Client: The target is the bacterial GTPase Der C-terminal KH-domain-like domain-containing protein.

Target sequence: MDTSPLNDLVERSVRKNPMARFQNRSMSISYATQTGIKPPTFIFFVPHAKGVHFSYERYLMNAIRSEFGFDKVPIKLIFRKKR

Starting antibody Fv: VH: QVQLKESGPGLVQPSQTLSLTCTVSGFSDTDNYINWVRQATGRGLEWMGGVADNGKTDYNSALKSRLTITRDTSKSQVFLKMHSLQSEDTATYYCARDRPLPGSPRSIMDAWGQGTTVTVSS VL: DIQMTQSPASLSASLGETVTIECRASEDIYNVLAWYQQKPGKSPQLLIYNADTLETGVPSRFSGSGSGTQYSLKINSLQSEDVASYFCQHFFGLPYTFGGGTKLELK

The two are predicted to dock like this:
């Protein structure tokens, strides 16, 4: 799918529920994109990959499923360090 | 109805290892994160750490070097081990279940065990 | 870590009075705050989450308010069964931290 709807969803999701800091450092998602379709796979660029708690990953996954209709398929989320 | 019960020794000697068990019943196995929280006289409540369904753990950095939390989902049990006990570790130890809040990445400790009092003799 | 500062440490009030307990976070917690009641010899019990939402079964004389770094618990028309210690807690991120508590007694 196009990246613009995905990044709009991510922006709304983070605004509604801000990310907690990791080791006293700010956390944000600078960019997200889909890299796979079997299964649908989404990459999120963050300052610290280890700083994304499993409950926040679940929150983003549920948001993607709800917005784009992936309710019955496995989806994969990948968090990578922004360079 | 969710019920949690802590068990373990009441009296421990300094430098020994504390071993506690939390037995959990009355809820679905999905999305249950179990916390350990302790309460010392005069020090209030302190979150120690927790463990998710998949065994992933989080620890209070102040305790991480001597604390291990594990779980056995087949027995609905969560375990706490804390090494190198000191008199400051005298407290009532609670386990508590997180309830996920819908549409949110947050969970709240809505069910607490009775607590078990641990005294570290000097 | 987010530090929670609670005041007063102790409070005496008469039946029927209204009391207010304050809680301050060291940084914004976006209303991600809980209040607990702990009666003597018992474990904490959840009263309020998300700053102002009552947990099921909690009497409506309890209310929560606040935003940003400043939050309050209010007990209207104090009852004898409200004698307890009260704690605030943020659950915005880990580690969870608690206020130092407020011990409420009857005059």
């Amino acid at each position: 799918m196009d990246t613009s709807p995905l990044n709009d969803l991510v922006e709304r999701s983070v605004r509604k529920n801000p990310m907690a800091r990791f080791q006293n450092r700010s956390m944000s998602i600078s960019y997200a994109t889909q890299t796979g379709i079997k299964p649908p796979t989404f990459i999120f660029f963050v300052p610290h990959a280890k700083g994304v708690h499993f409950s926040y990953e679940r929150y983003l996954m549920n948001a993607i499923r709800s917005e784009f209709g992936f309710d019955k398929v496995p989806i994969k989320l990948i968090f990578r360090k922004k360079r | 109805q969710v019920q949690l019960k802590e068990s373990g020794p009441g009296l421990v000697q300094p430098s020994q290892t504390l071993s506690l068990t939390c037995t959990v019943s009355g809820f679905s196995d999905t999305d249950n994160y179990i916390n350990w929280v302790r309460q010392a006289t005069g020090r209030g409540l302190e979150w120690m750490g927790g463990v998710a369904d998949n065994g992933k753990t989080d620890y209070n950095s102040a305790l991480k070097s001597r604390l291990t939390i594990t779980r056995d989902t087949s027995k609905s049990q969560v375990f706490l081990k804390m090494h190198s006990l000191q008199s400051e570790d005298t407290a009532t130890y609670y386990c508590a279940r997180d309830r996920p809040l819908p549409g949110s990445p947050r969970s709240i400790m809505d069910a607490w065990g009775q607590g078990t009092t641990v005294t570290v003799s000097s | 870590d987010i530090q929670m500062t609670q005041s007063p440490a102790s409070l005496s009030a008469s039946l029927g009075e209204t009391v207010t307990i304050e809680c301050r976070a060291s940084e914004d917690i976006y209303n991600v705050l809980a209040w607990y009641q702990q009666k003597p010899g018992k474990s904490p019990q959840l009263l309020i989450y998300n700053a102002d939402t009552l947990e099921t079964g909690v009497p409506s004389r309890f209310s929560g308010s606040g935003s940003g770094t400043q939050y309050s618990l209010k007990i209207n028309s104090l009852q004898s069964e409200d004698v307890a210690s009260y704690f605030c807690q943020h659950f915005f991120g880990l580690p969870y931290t608690f206020g130092g508590g407020t011990k409420l007694e009857l005059k």

Consultant: Every structure and binding outcome here is computed, not measured.

Client: Numbering sequentially along each chain, with H: for heavy, L: for light and no prefix for the target, is the mutant with H:G103→I, H:P105→I and L:Y30→F predicted to improve on the starting sequence?

Consultant: No, it is a large step backward. H:P105, in CDR-H3, rests against N17, Y56 and Y59, and its backbone hydrogen-bonds to S55. H:G103 skims the target, and L:Y30 leans on P18. The mutant has no reliable placement, and no single mutation can be blamed.

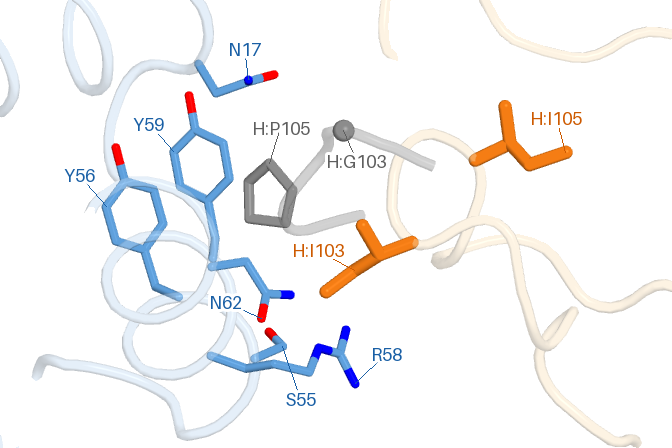
H:P105→I and H:G103→I overlaid on the starting pose near N17, S55, Y56 and Y59, with old side chains gray, new ones orange and target residues blue. Throughout, dashed lines are the polar contacts of just the one model drawn; the text follows the consensus of the predictions, so the two can differ.

Client: Is the mutant with H:S107→D, L:Y30→S and L:G93→L expected to keep, gain or lose binding?

Consultant: It is expected to lose a great deal, and no convincing complex emerges. Originally, H:S107 only grazes R58, and L:G93 grazes A20. Removing the L:Y30 ring from P18 or crowding CDR-L3 with leucine could hurt, but the effects cannot be separated.

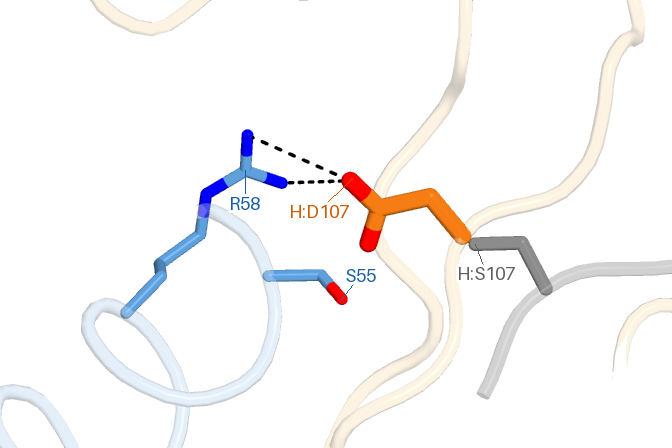
H:S107→D beside S55 and R58.

Client: Would H:D58→F disrupt binding?

Consultant: Yes, predicted binding weakens. This CDR-H2 aspartate hardly reaches H53, whereas phenylalanine lies against H53 and F54, and L:F92 picks up M19. The added contacts do not explain the loss.

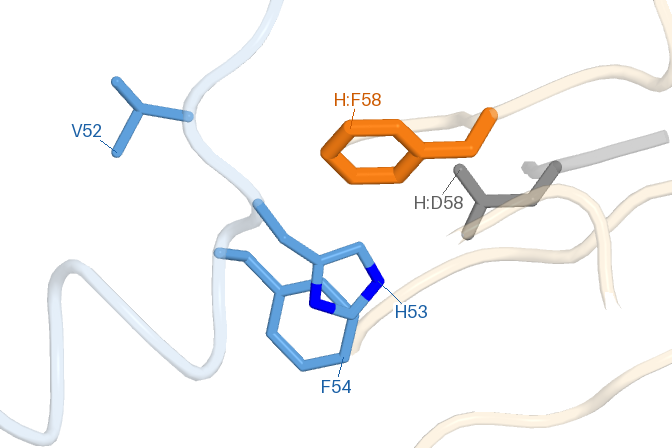
H:D58→F with V52, H53 and F54.

Client: Where does L:F92→L land relative to the parent sequence?

Consultant: Far below it in the predictions. The CDR-L3 phenylalanine covers P18 and A20, and with leucine the antibody cannot be placed reliably. Leucine is also hydrophobic, so the ring's reach and flat shape probably matter.

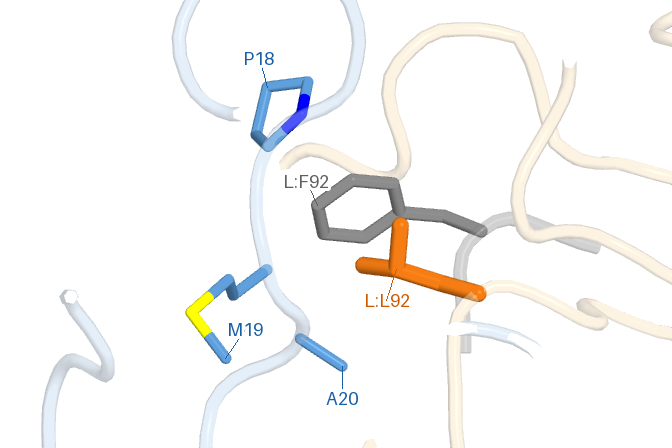
L:F92→L next to P18, M19 and A20.

Client: Is L:F92→Y predicted to improve on the parent sequence?

Consultant: No, it is a step backward. Tyrosine stays on A20 and hydrogen-bonds to the M19 backbone, but both it and L:Y30 lose their hold on P18. Accommodating the hydroxyl may shift the ring, sacrificing packing that the new bond cannot repay.

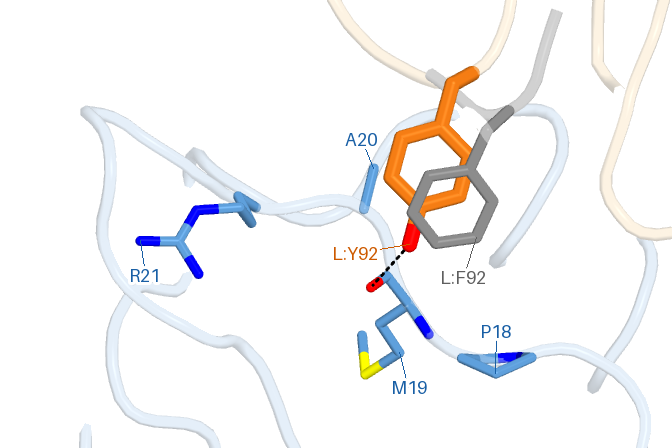
L:F92→Y alongside P18, M19, A20 and R21.

Client: Should I expect H:P105→R to keep, gain or lose binding?

Consultant: Expect a heavy loss, with no dependable pose. Proline fits against N17, Y56 and Y59 and probably stiffens the loop for its bond to S55. A long, charged, flexible arginine seems suited to neither job.

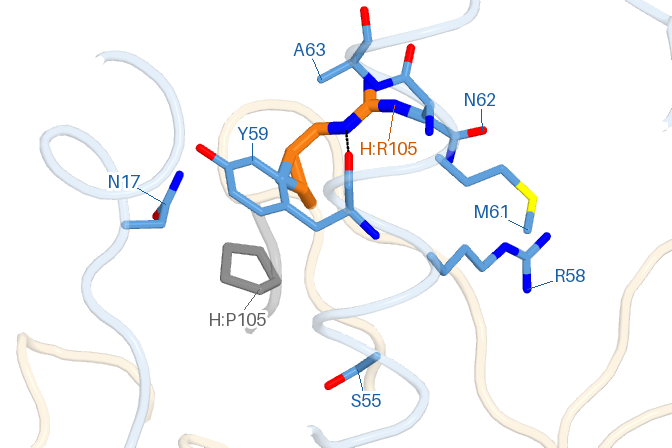
H:P105→R amid N17, S55, R58 and Y59.

Client: Would H:D31→I disrupt binding?

Consultant: No, modelled binding looks undisturbed. The CDR-H1 aspartate forms a salt bridge with R58, which isoleucine merely brushes. That bridge appears dispensable, perhaps because water satisfies the charges nearly as well.

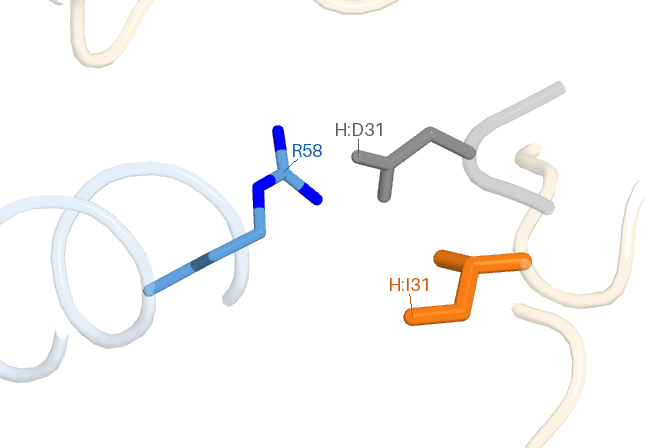
H:D31→I near R58.

Client: Where does H:S104→V land against the parent sequence?

Consultant: It is predicted to fall far below. Serine makes only glancing contact with N17 and Y59, yet the mutant has no credible pose. The contacts leave this unexplained, though branched valine might distort the loop beside H:P105.

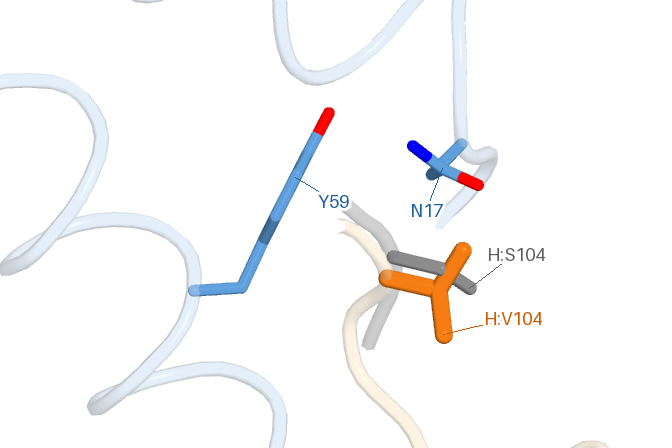
H:S104→V with N17 and Y59.

Client: Is the mutant with H:Y33→W, L:Y30→L and L:L94→E a predicted improvement?

Consultant: No, a step backward. Tryptophan reaches F54, where tyrosine has no stable contact, and leucine still meets P18. Glutamate keeps the packing against H53 and adds a hydrogen bond, while H:K56 gains a salt bridge to E57. However, L:E27 loses its bridge to R21 and L:F92 leaves P18. Those losses may outweigh the gains.

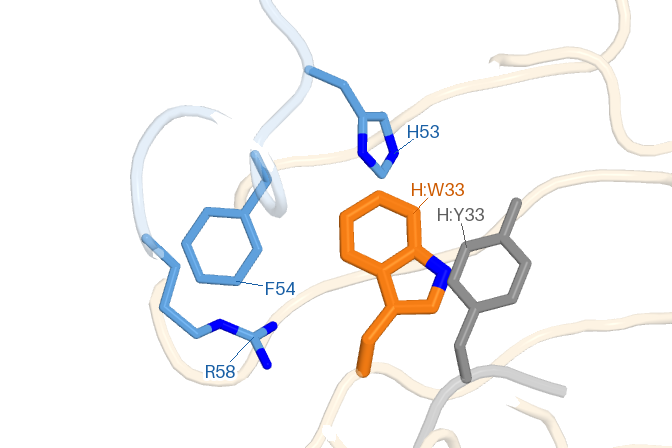
H:Y33→W beside H53, F54 and R58.

Client: Is the mutant with H:D31→A, H:K56→Y and H:P100→S expected to keep, gain or lose binding?

Consultant: It is expected to keep it. The H:D31 bridge to R58 disappears, as do faint contacts from H:K56 to H53 and H:P100 to R58. None of the replacements engages the target steadily, though the H:G103 backbone gains a hydrogen bond to N17. Again, H:D31 looks optional.

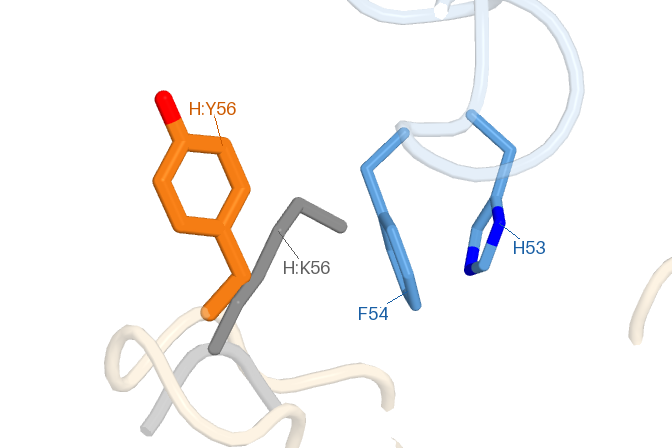
H:K56→Y near H53 and F54.

Client: Would L:G93→S disrupt binding?

Consultant: Yes, computed binding drops. Both residues just skim A20, so the contacts offer no explanation. Glycine may permit a backbone shape that positions neighboring L:F92.

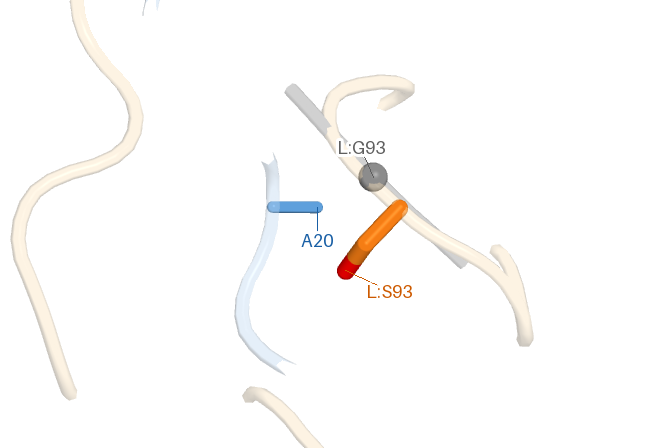
L:G93→S next to A20.

Client: Where does H:G103→Q land relative to the parent sequence?

Consultant: On par, as modelled. Glycine grazes K16, N17 and Y59, and glutamine grazes the latter two. The position seems to have room for a polar side chain, though this one adds little.

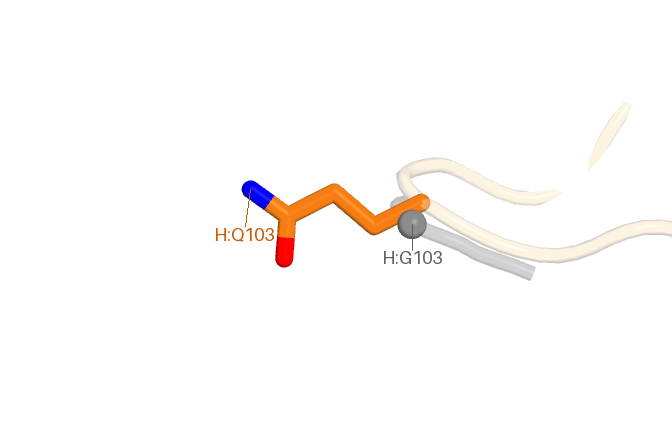
H:G103→Q, with no target residue close enough to draw.

Client: Is H:I34→V predicted to be an improvement?

Consultant: No, it is roughly equal. Neither residue at this CDR-H1 position makes lasting contact with the target, and trimming one carbon appears harmless. The parent sequence is still the starting one.

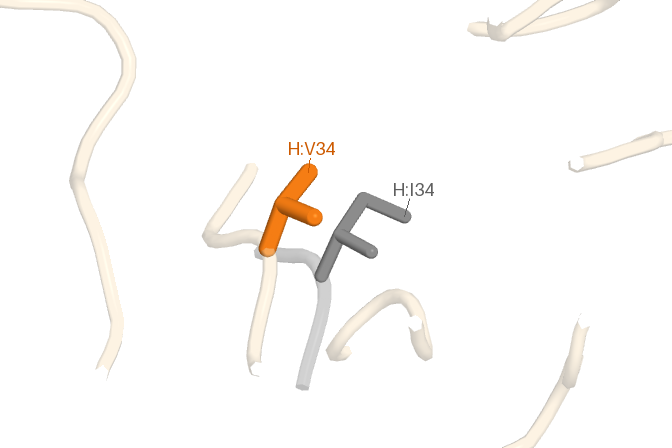
H:I34→V, with no target residue near enough to show.

Client: Should I expect H:A52→I to keep, gain or lose binding?

Consultant: Expect a gain, and this mutant becomes the parent sequence. The CDR-H2 alanine already touches F54, and the larger isoleucine plausibly covers more of that hydrophobic ring. The H:G103 backbone also bonds to N17, but that bond appears in an earlier mutant with no net benefit, so packing is the likelier reason.

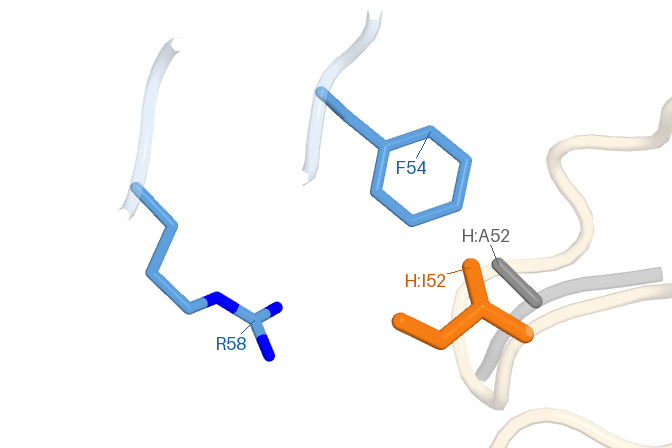
H:A52→I with F54 and R58.

Client: Would H:D98→A, H:G103→D and H:S107→D together disrupt binding?

Consultant: No, they enhance predicted binding, and all three join H:A52→I in the parent sequence. H:S107 has no consistent contact beforehand, whereas H:D107 forms a salt bridge with R58. H:D103 gives up the backbone bond to N17 and sits loosely by K16, N17 and Y59. Neither H:D98 nor H:A98 engages the target steadily. Moving negative charge toward K16 and R58 may help, but no mutation earns the credit alone, and H:S107→D also occurs in an earlier combination that fares badly.

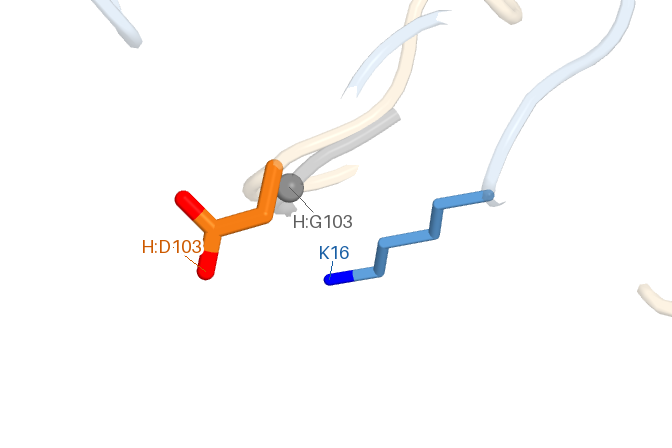
H:G103→D near K16.

Client: Where does H:R106→Y land relative to this parent sequence?

Consultant: On par in the predictions, so it is not carried forward. Arginine hydrogen-bonds to the P18 backbone, while tyrosine rests on N17 instead. One contact seems to compensate for the other.

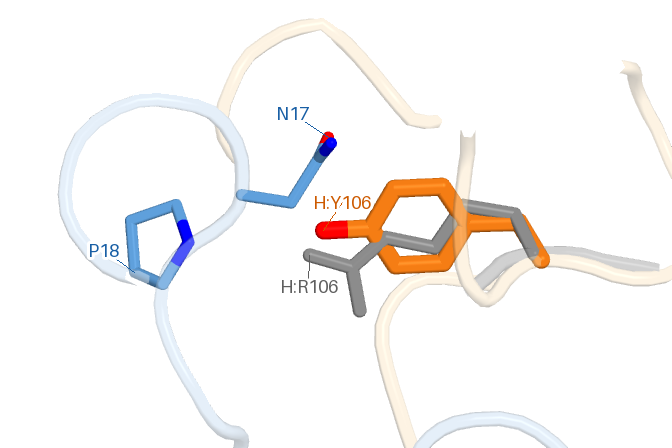
H:R106→Y beside N17 and P18.

Client: Which design is best overall?

Consultant: The one carrying H:A52→I, H:D98→A, H:G103→D and H:S107→D. It is predicted to be far better than the start, with a confidently modelled interface.

Its sequence: VH: QVQLKESGPGLVQPSQTLSLTCTVSGFSDTDNYINWVRQATGRGLEWMGGVIDNGKTDYNSALKSRLTITRDTSKSQVFLKMHSLQSEDTATYYCARARPLPDSPRDIMDAWGQGTTVTVSS VL: DIQMTQSPASLSASLGETVTIECRASEDIYNVLAWYQQKPGKSPQLLIYNADTLETGVPSRFSGSGSGTQYSLKINSLQSEDVASYFCQHFFGLPYTFGGGTKLELK

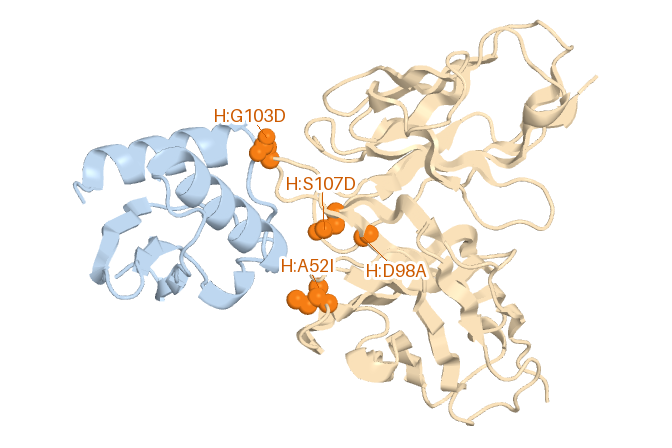
The whole final complex, with the target pale blue, the binder pale orange and side chains that differ from the start as orange spheres.

Client: What does this target want from a binder?

Consultant: The predictions favor close packing in three places. Proline at H:105 fits against N17, Y56 and Y59 while its backbone bonds to S55. Phenylalanine at L:92 covers P18 and A20, with L:Y30 also on P18. At H:52, the larger hydrophobic isoleucine suits F54, which H:Y33 also meets in the final design.

Around these, they favor polar partners: H:D58 for H53, L:E27 for R21, and H:D107 for R58, though the last is supported only in combination. H:31, H:34, H:103 and H:106 tolerate the single mutations tried.

They argue against replacing H:P105 or L:F92, putting valine at H:104 or phenylalanine at H:58, and giving L:G93 a side chain. Extra contacts alone promise no gain, especially when packing on P18 is lost.